# A nanobody at the surface of an archaeal HNH endonuclease

A tryptophan sits in one of the helices of our target, an HNH endonuclease from Archaea, offering a broad ring to pack against and an NH group for hydrogen bonding. What should a nanobody place around it?

The target: MHKYKVPRQEEKCVICDRLRESESLYCKYHRLAYERLKSGYNEWRKRKKNITWSKYLDVVYNNKYTGKWIKEVIEGIRRGKHEGKT

The starting nanobody: EVQLVESGGGLVQPGGSLRLSCAASGRTFSRYDMGWFRQAPGKGRELVASIDSTGNFPYYPDSVEGRFTISRDNAKRMVYLQMNSLRAEDTAVYYCAAGLELYYEKYAKYWGQGTQVTVSS

This is the structural model for those sequences.
Amino acid sequence: MHKYKVPRQEEKCVICDRLRESESLYCKYHRLAYERLKSGYNEWRKRKKNITWSKYLDVVYNNKYTGKWIKEVIEGIRRGKHEGKT
Amino acid sequence: EVQLVESGGGLVQPGGSLRLSCAASGRTFSRYDMGWFRQAPGKGRELVASIDSTGNFPYYPDSVEGRFTISRDNAKRMVYLQMNSLRAEDTAVYYCAAGLELYYEKYAKYWGQGTQVTVSS
């Protein structure tokens, strides 16, 4: 028989099979990518005040030098608009 | 635990403006993304705005971008939605929501009860 308490099952990243970090829906690598993406947007806004987050995501996604982790985060954000199941 | 109470809904003419407010209670408000969803009669619920915990990364679908503005005041535990250039298709019940990543409706943890917005001549 199991112990008197049920172990808490950790949840996986919304993008991949790695475990989430605390207080995040992302694993370590996708959370870092998301933070870098946000930092880049803040830098762009200093020069282009009218660029939206959505437009910035499109620009970064279409850049051939953007890393796979960042592209995967952007793909997840885009898929979230199509809410599959409720 | 977070509780959310929306206010500011009402009847407005096309082209008009309305400001929704969401008062949050609970000690963990500042760590959540906040957002607004809407549900028109006979339709599914859809995201209309979200904003990250810092207040610096607002997100909008194409249908409302340029017309709606989300903001948050973490010190007052308030979230706002400024709706301009309202159209008949904006008629819906508007819900305030909180969660870790509100790009994904299924991961919203807390919901308000909703406030009705009606855009009609």

All structures and outcomes here are computed rather than measured, with each edit's effect inferred from how a predictive model rates the interface. Numbering runs sequentially along each chain and follows no antibody scheme.

In the starting model, the target's W53 meets the binder's F57 and Y59 from CDR2 and Y103 from CDR3. Other CDR3 residues cover the target's V14, L25 and Y26, while the binder's R31 and D52 form salt bridges with the target's E23 and K38, respectively. Each mutant is made from the best design so far, the parent sequence, and compared with it.

## CDR3 and its CDR2 neighbour

The binder's E105, in CDR3, has no lasting contact with the target, so what does E105P do? It brings a predicted gain, and this mutant becomes the parent sequence. The proline only grazes the target's G80 and E83. Elsewhere, the binder's E101 gains hydrogen bonds to the target's S24 and the backbone of L25, while R31 loses its salt bridge. Proline restricts the backbone, so it may help by shaping the loop.

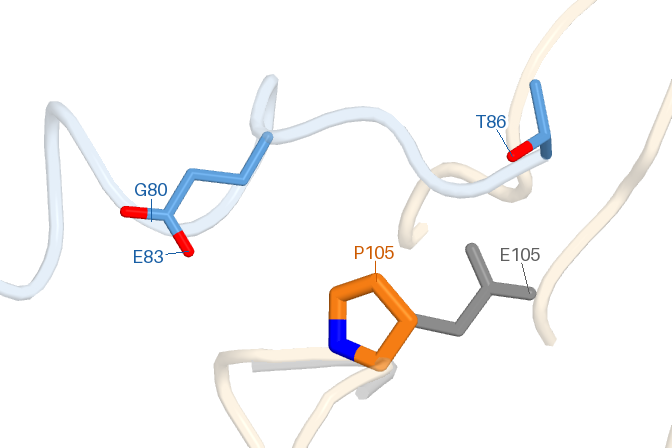
E105P near the target's G80, E83 and T86, with the old side chain in gray, the new one in orange and target residues in blue. Only one of the repeated predictions is pictured each time, with dashes for its possible hydrogen bonds; the text follows the consensus of the predictions, so the two can differ.

What about Y103R+K106P? The binder's Y103 hydrogen-bonds to the target's Y34 and rests against Y34 and I77, while K106 has no regular partner. The pair is predicted to be severely damaging and is dropped. The mutant cannot be placed reliably on the target. Losing the ring or constraining the loop could be responsible, and this comparison cannot separate the two.

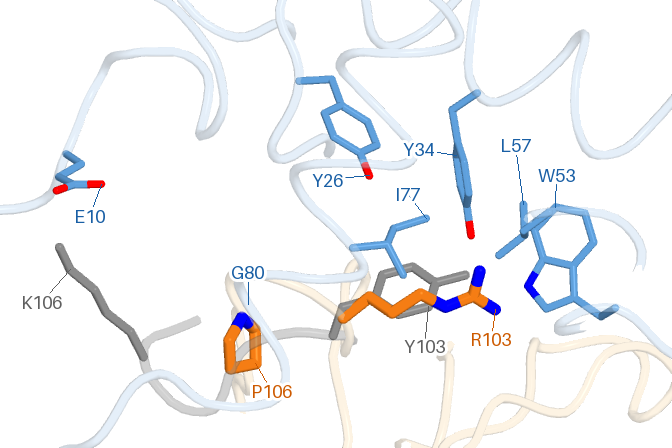
Y103R+K106P laid onto the parent's pose, with target residues including Y34, W53 and I77.

In CDR2, F57 lies against the target's K38, Y41 and W53. How does F57M fare? The result is a predicted loss, so phenylalanine stays. Methionine reaches the same residues, though the binder's P61 loses contact with the target's K81. A flat ring may fit better in this parent, but the contacts offer little explanation.

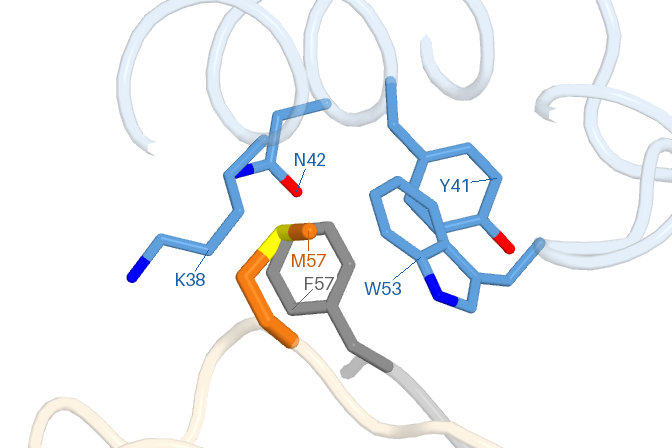
F57M among the target's K38, Y41, N42 and W53.

Back in CDR3, Y104 touches the target's V14, G76 and G80 and hydrogen-bonds to the G76 backbone. What follows from Y104R? A large predicted gain follows, and the edit joins the parent sequence. Arginine leans on the target's G80 and forms a salt bridge with E83, despite the like charge of R79 nearby. A long, flexible, polar side chain may suit this helix end better than a ring, though this mutant alone cannot tell us whether charge matters.

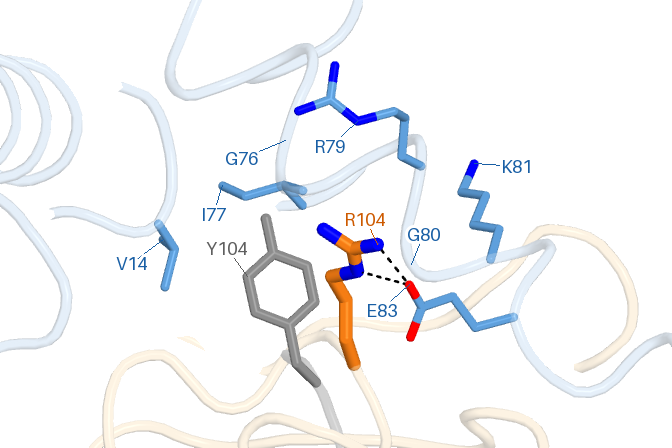
Y104R with the target's V14, G76, R79, G80 and E83.

With R104 in place, the binder's F57 still meets the target's K38, Y41 and W53. What does F57M do here? It is predicted to be strongly deleterious and is left behind. No dependable pose emerges, so there are no new contacts to inspect. The larger penalty suggests that this edit's cost depends on the rest of the binder.

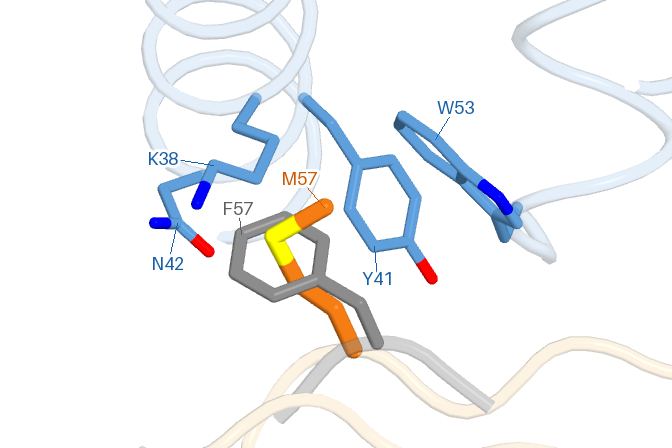
F57M in the R104 background, beside the target's K38, Y41, N42 and W53.

## Around the target's W53 and the helix ending at R79

The binder's R104 touches the target's G80 and pairs with E83. How does R104L compare? It gives a large predicted loss, and arginine is kept. The model no longer settles on a binding arrangement. Leucine is shorter, branched and unable to make side-chain hydrogen bonds, probably a poor match for backbone groups and charged neighbours.

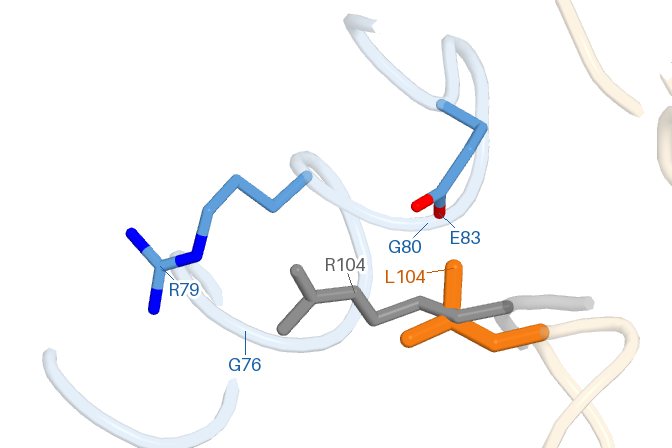
R104L near the target's G76, R79, G80 and E83.

P58, in CDR2, only brushes the target's W53 and S54. What would you expect of P58A? The edit is predicted to be deleterious and is not retained. Alanine lightly touches the target's Y41, and new contacts appear, including a salt bridge from the binder's D52 to the target's K38. However, the binder's Y59 loses its packing against the target's S54, L57 and I77. Proline may serve mainly to position its neighbour.

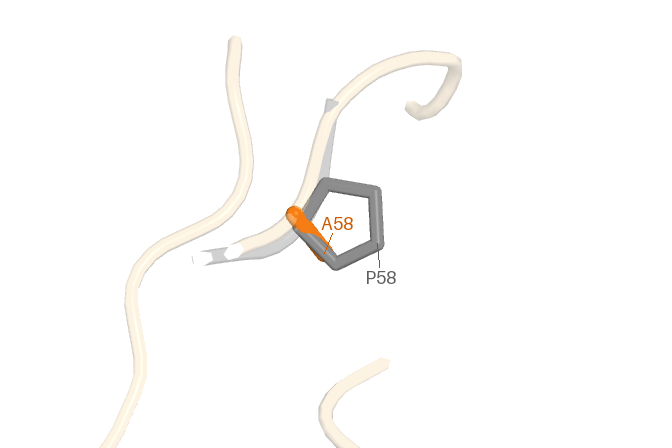
P58A, with the old binder laid onto the new pose and no target residue close enough to draw.

The binder's Y103 now hydrogen-bonds to the target's Y34 and W53 and packs against Y34 and I77. What happens when Y103F removes its hydroxyl? The predicted loss is large, so tyrosine remains. The mutant's placement is uncertain even though it keeps the ring, which suggests that the hydroxyl's hydrogen bonding helps anchor CDR3.

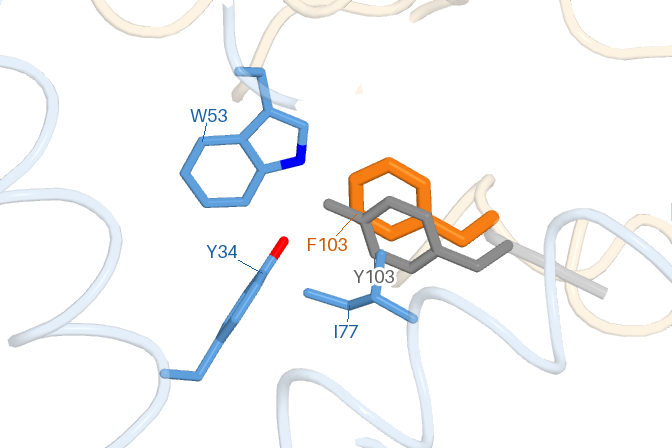
Y103F beside the target's Y34, W53 and I77.

Y59, in CDR2, spreads across the target's W53, S54, L57, I77 and K81. Where does Y59Q lead? It is predicted to be highly damaging, and the parent sequence stands. No convincing complex is found. Glutamine can hydrogen-bond, but it probably cannot cover this largely hydrophobic patch as an aromatic ring does.

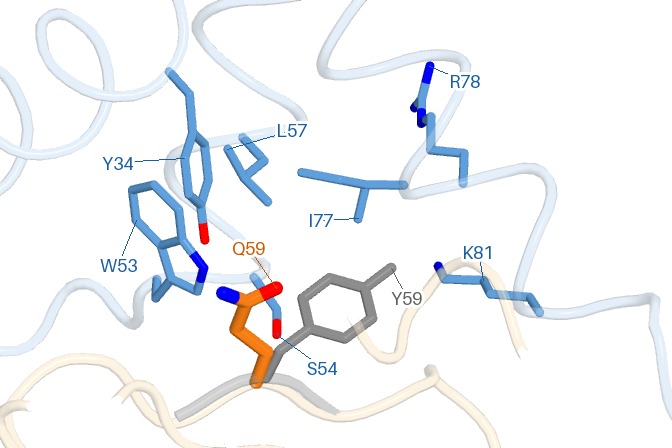
Y59Q laid onto the parent's pose, with the target's W53, S54, L57, I77 and K81.

What if F57D puts a negative charge where the binder's ring meets the target's K38, Y41 and W53? A large predicted loss rules this mutant out, and its pose is unresolved. Aspartate could in principle pair with the lysine, but the site seems to favor a nonpolar surface against its aromatic rings and the lysine's carbon chain.

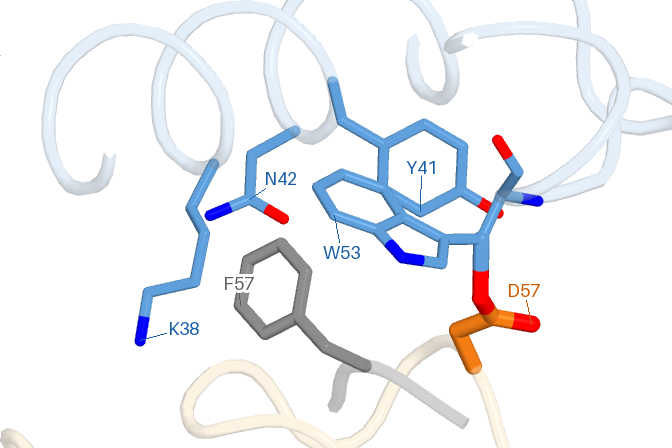
F57D among the target's K38, Y41, N42 and W53.

Consider again the binder's R104, touching the target's G80 and paired with E83. What does R104Q change? It is predicted to be neutral, and the parent sequence keeps arginine. Glutamine hydrogen-bonds to the target's G76 backbone and lies against R79. The salt bridge therefore looks dispensable, provided the side chain has enough reach and can donate hydrogen bonds.

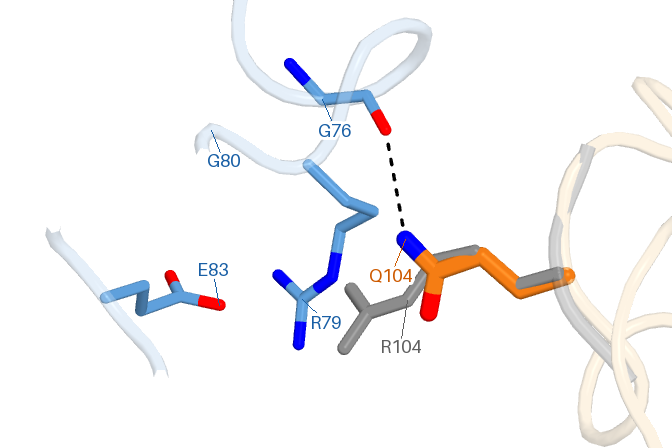
R104Q near the target's G76, R79, G80 and E83.

## The target's V14 and L25 patch and the surface around I77

In CDR3, E101 touches the target's S24, Y26 and Y34 and hydrogen-bonds to S24 and the L25 backbone. The binder's F57 still rests on the target's K38, Y41 and W53. What comes of F57M+E101W? The combination is predicted to be beneficial, and both edits enter the parent sequence.

Methionine keeps the ring's partners, while tryptophan packs against the target's V14, L25 and I77 and hydrogen-bonds to Y26. The nanobody shifts, bringing its N56 to the target's Y41 and R45 and its P58 to T52, while its Y59 and D62 let go of the target's K81. Since F57M alone is a large predicted loss in the same parent, E101W probably supplies the gain by covering hydrophobic surface. It is not tested alone, so whether methionine now helps or is merely tolerated remains open.

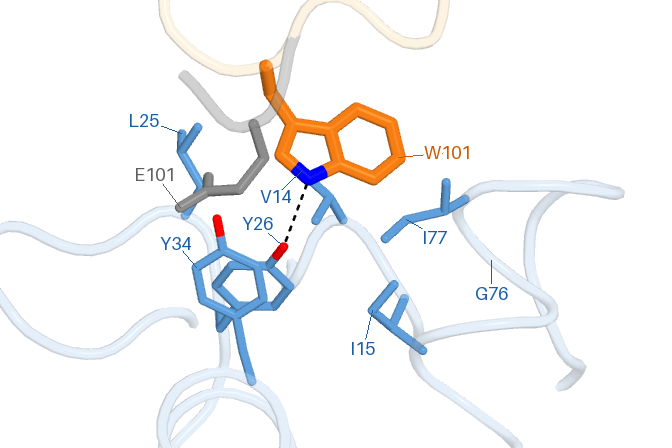
E101W with the target's V14, L25, Y26, Y34 and I77.

In this arrangement the binder's Y59 covers the target's W53, S54, L57 and I77. How does Y59S do? It produces a large predicted loss and is discarded. Of those partners, serine keeps only W53. The binder moves, and despite some new contacts, its N56 loses the target's Y41 and R45. Serine seems too small to span the patch.

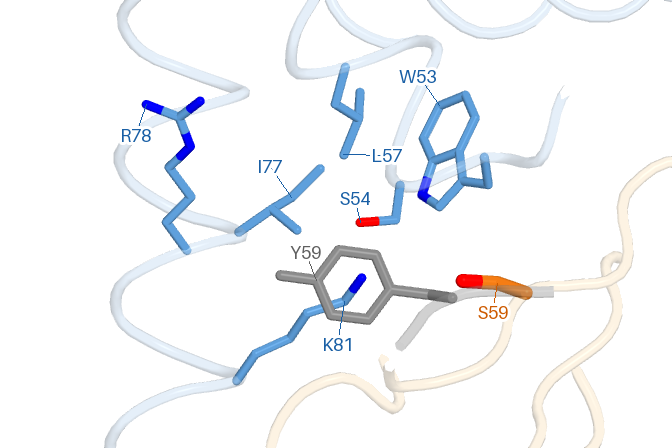
Y59S beside the target's W53, S54, L57 and I77.

The binder's R104 now hydrogen-bonds to the backbone of the target's G76 and I77. What is the effect of R104N? The answer is a predicted loss, so arginine carries on. Asparagine instead touches the target's G80 and bonds to its backbone, and the pose shifts, rearranging CDR2's contacts. It has an amide like glutamine's but is one carbon shorter, so reach may be the limitation, although the two are tested in different parents.

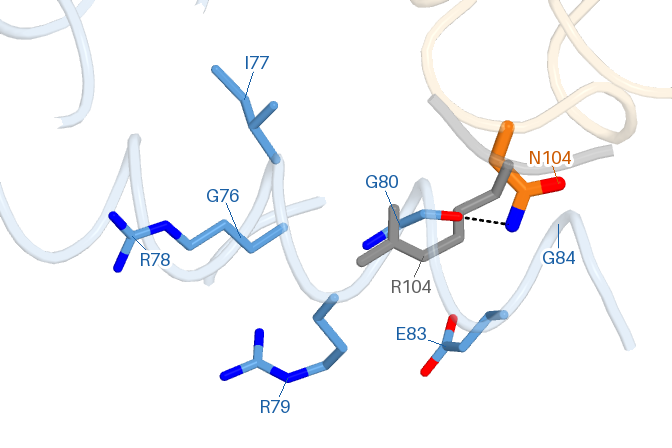
R104N with the target's G76, I77, R79 and G80.

And Y59D, which sets a carboxylate where the binder's ring meets the target's W53, S54, L57 and I77? This mutant is predicted to be strongly deleterious and goes no further. Aspartate still touches W53 and gains a salt bridge to the target's K81, but the binder shifts and its P58 loses a backbone hydrogen bond to W53. A new ion pair apparently cannot repay the loss of broad packing.

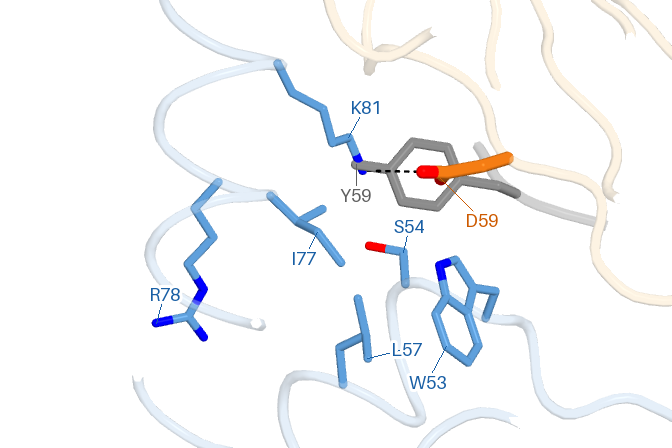
Y59D near the target's W53, L57, I77 and K81.

## The CDR2 edge and the CDR3 contacts

The binder's N56 makes a backbone hydrogen bond to the target's Y41 and lies against R45. What does N56F bring? It brings a large predicted loss, and asparagine stays. No trustworthy pose remains. Phenylalanine has the same backbone atoms, so the trouble may lie in its bulk or in a loop shape that favors asparagine.

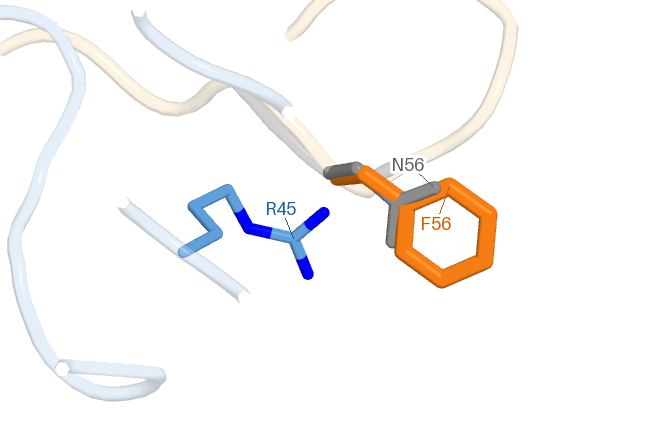
N56F laid onto the parent's pose, next to the target's R45.

How about N56I+W101F? These edits replace that same asparagine and the tryptophan that covers the target's V14, L25 and I77 and bonds to Y26. Together they are predicted to be severely damaging, and neither is kept. The model cannot place the mutant with confidence. Branched isoleucine may strain CDR2, and phenylalanine offers less surface and no side-chain hydrogen bond, but neither edit can be singled out.

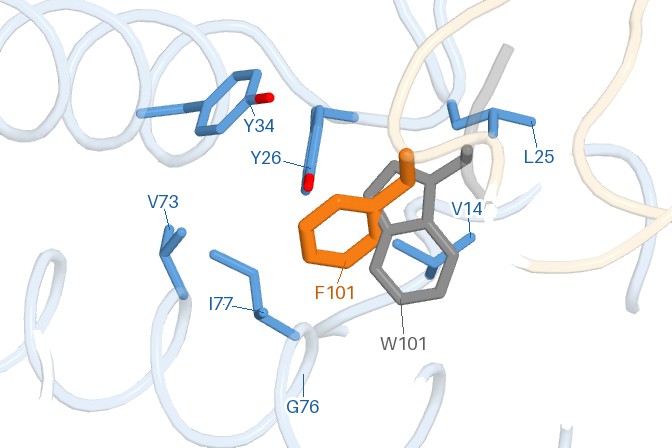
W101F, from the double mutant, with the target's V14, L25, Y26 and I77.

What does R104F do where the binder's arginine bonds to the backbone of the target's G76 and I77? The predicted loss is large, leaving the parent sequence unchanged. As with leucine, the complex is poorly defined, which supports the idea that this helix end prefers a flexible hydrogen-bond donor to hydrophobic bulk.

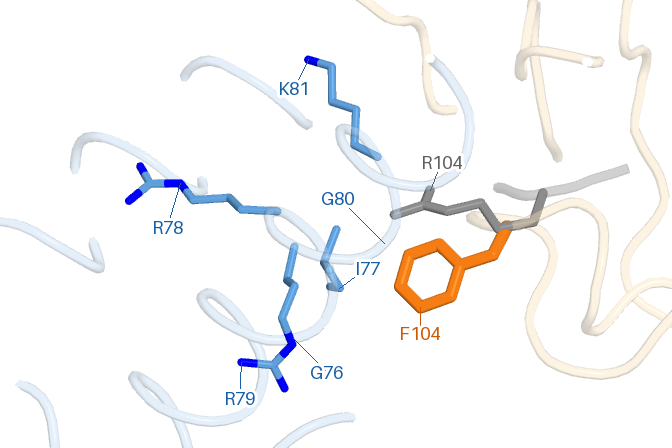
R104F beside the target's G76, I77, R79 and G80.

The binder's Y103 now hydrogen-bonds to the target's W53 and rests on I77. How does Y103I fare? It is predicted to be highly deleterious and is set aside, with no reliable pose to examine. Isoleucine keeps hydrophobic character but gives up both ring and hydroxyl, so it probably can neither fill the space nor replace the bond.

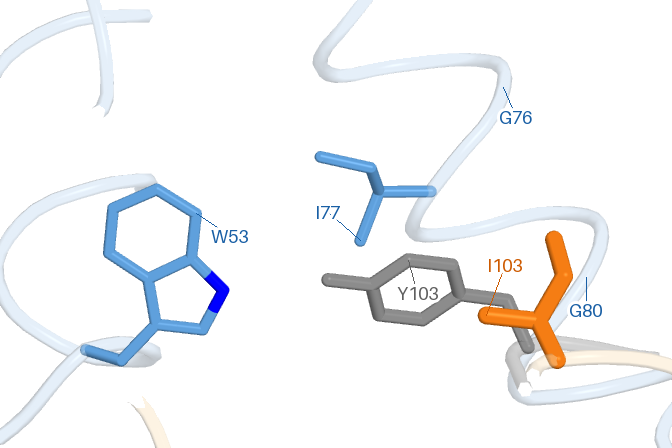
Y103I with the target's W53, G76, I77 and G80.

## The interface as a whole

The best design carries F57M+E101W+Y104R+E105P. It represents a large predicted gain over the start, and its interface is modelled with confidence.

Its sequence: EVQLVESGGGLVQPGGSLRLSCAASGRTFSRYDMGWFRQAPGKGRELVASIDSTGNMPYYPDSVEGRFTISRDNAKRMVYLQMNSLRAEDTAVYYCAAGLWLYRPKYAKYWGQGTQVTVSS

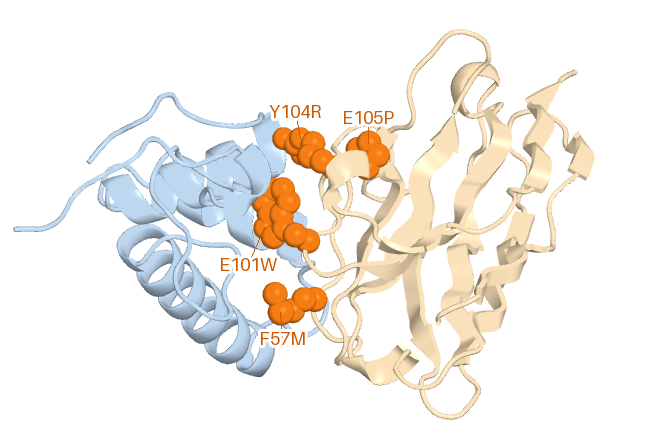
The whole final complex, with the target in pale blue, the binder in pale orange and side chains that differ from the start as orange spheres.

So what does this target want from a binder? The predictions favor tyrosines at binder positions 59 and 103, both engaging the target's W53 and I77. The first appears to supply broad packing, and the second to need its hydroxyl. Tryptophan is favored at 101, tested alongside M57, where it covers the target's V14, L25 and I77. At binder position 104, the preference is for a long polar side chain that reaches the target's backbone near G76: arginine, or glutamine in the parent where it is tried.

Around these, the predictions favor keeping the binder's N56 and the prolines at 58 and 105, which probably shape the loops. Position 57 suits a nonpolar side chain, either phenylalanine or, when W101 is present, methionine. In the final model, the binder's framework residues Y60 and E65 also meet the target's T52 and S54, and its Y107 touches the target's V14, though no mutant tests these contacts.

The predictions disfavor trading the ring at 59 for a smaller polar side chain, removing the hydroxyl at 103, and placing aspartate at 57 or phenylalanine at 56. At 104, they argue against both hydrophobic side chains and the shorter asparagine.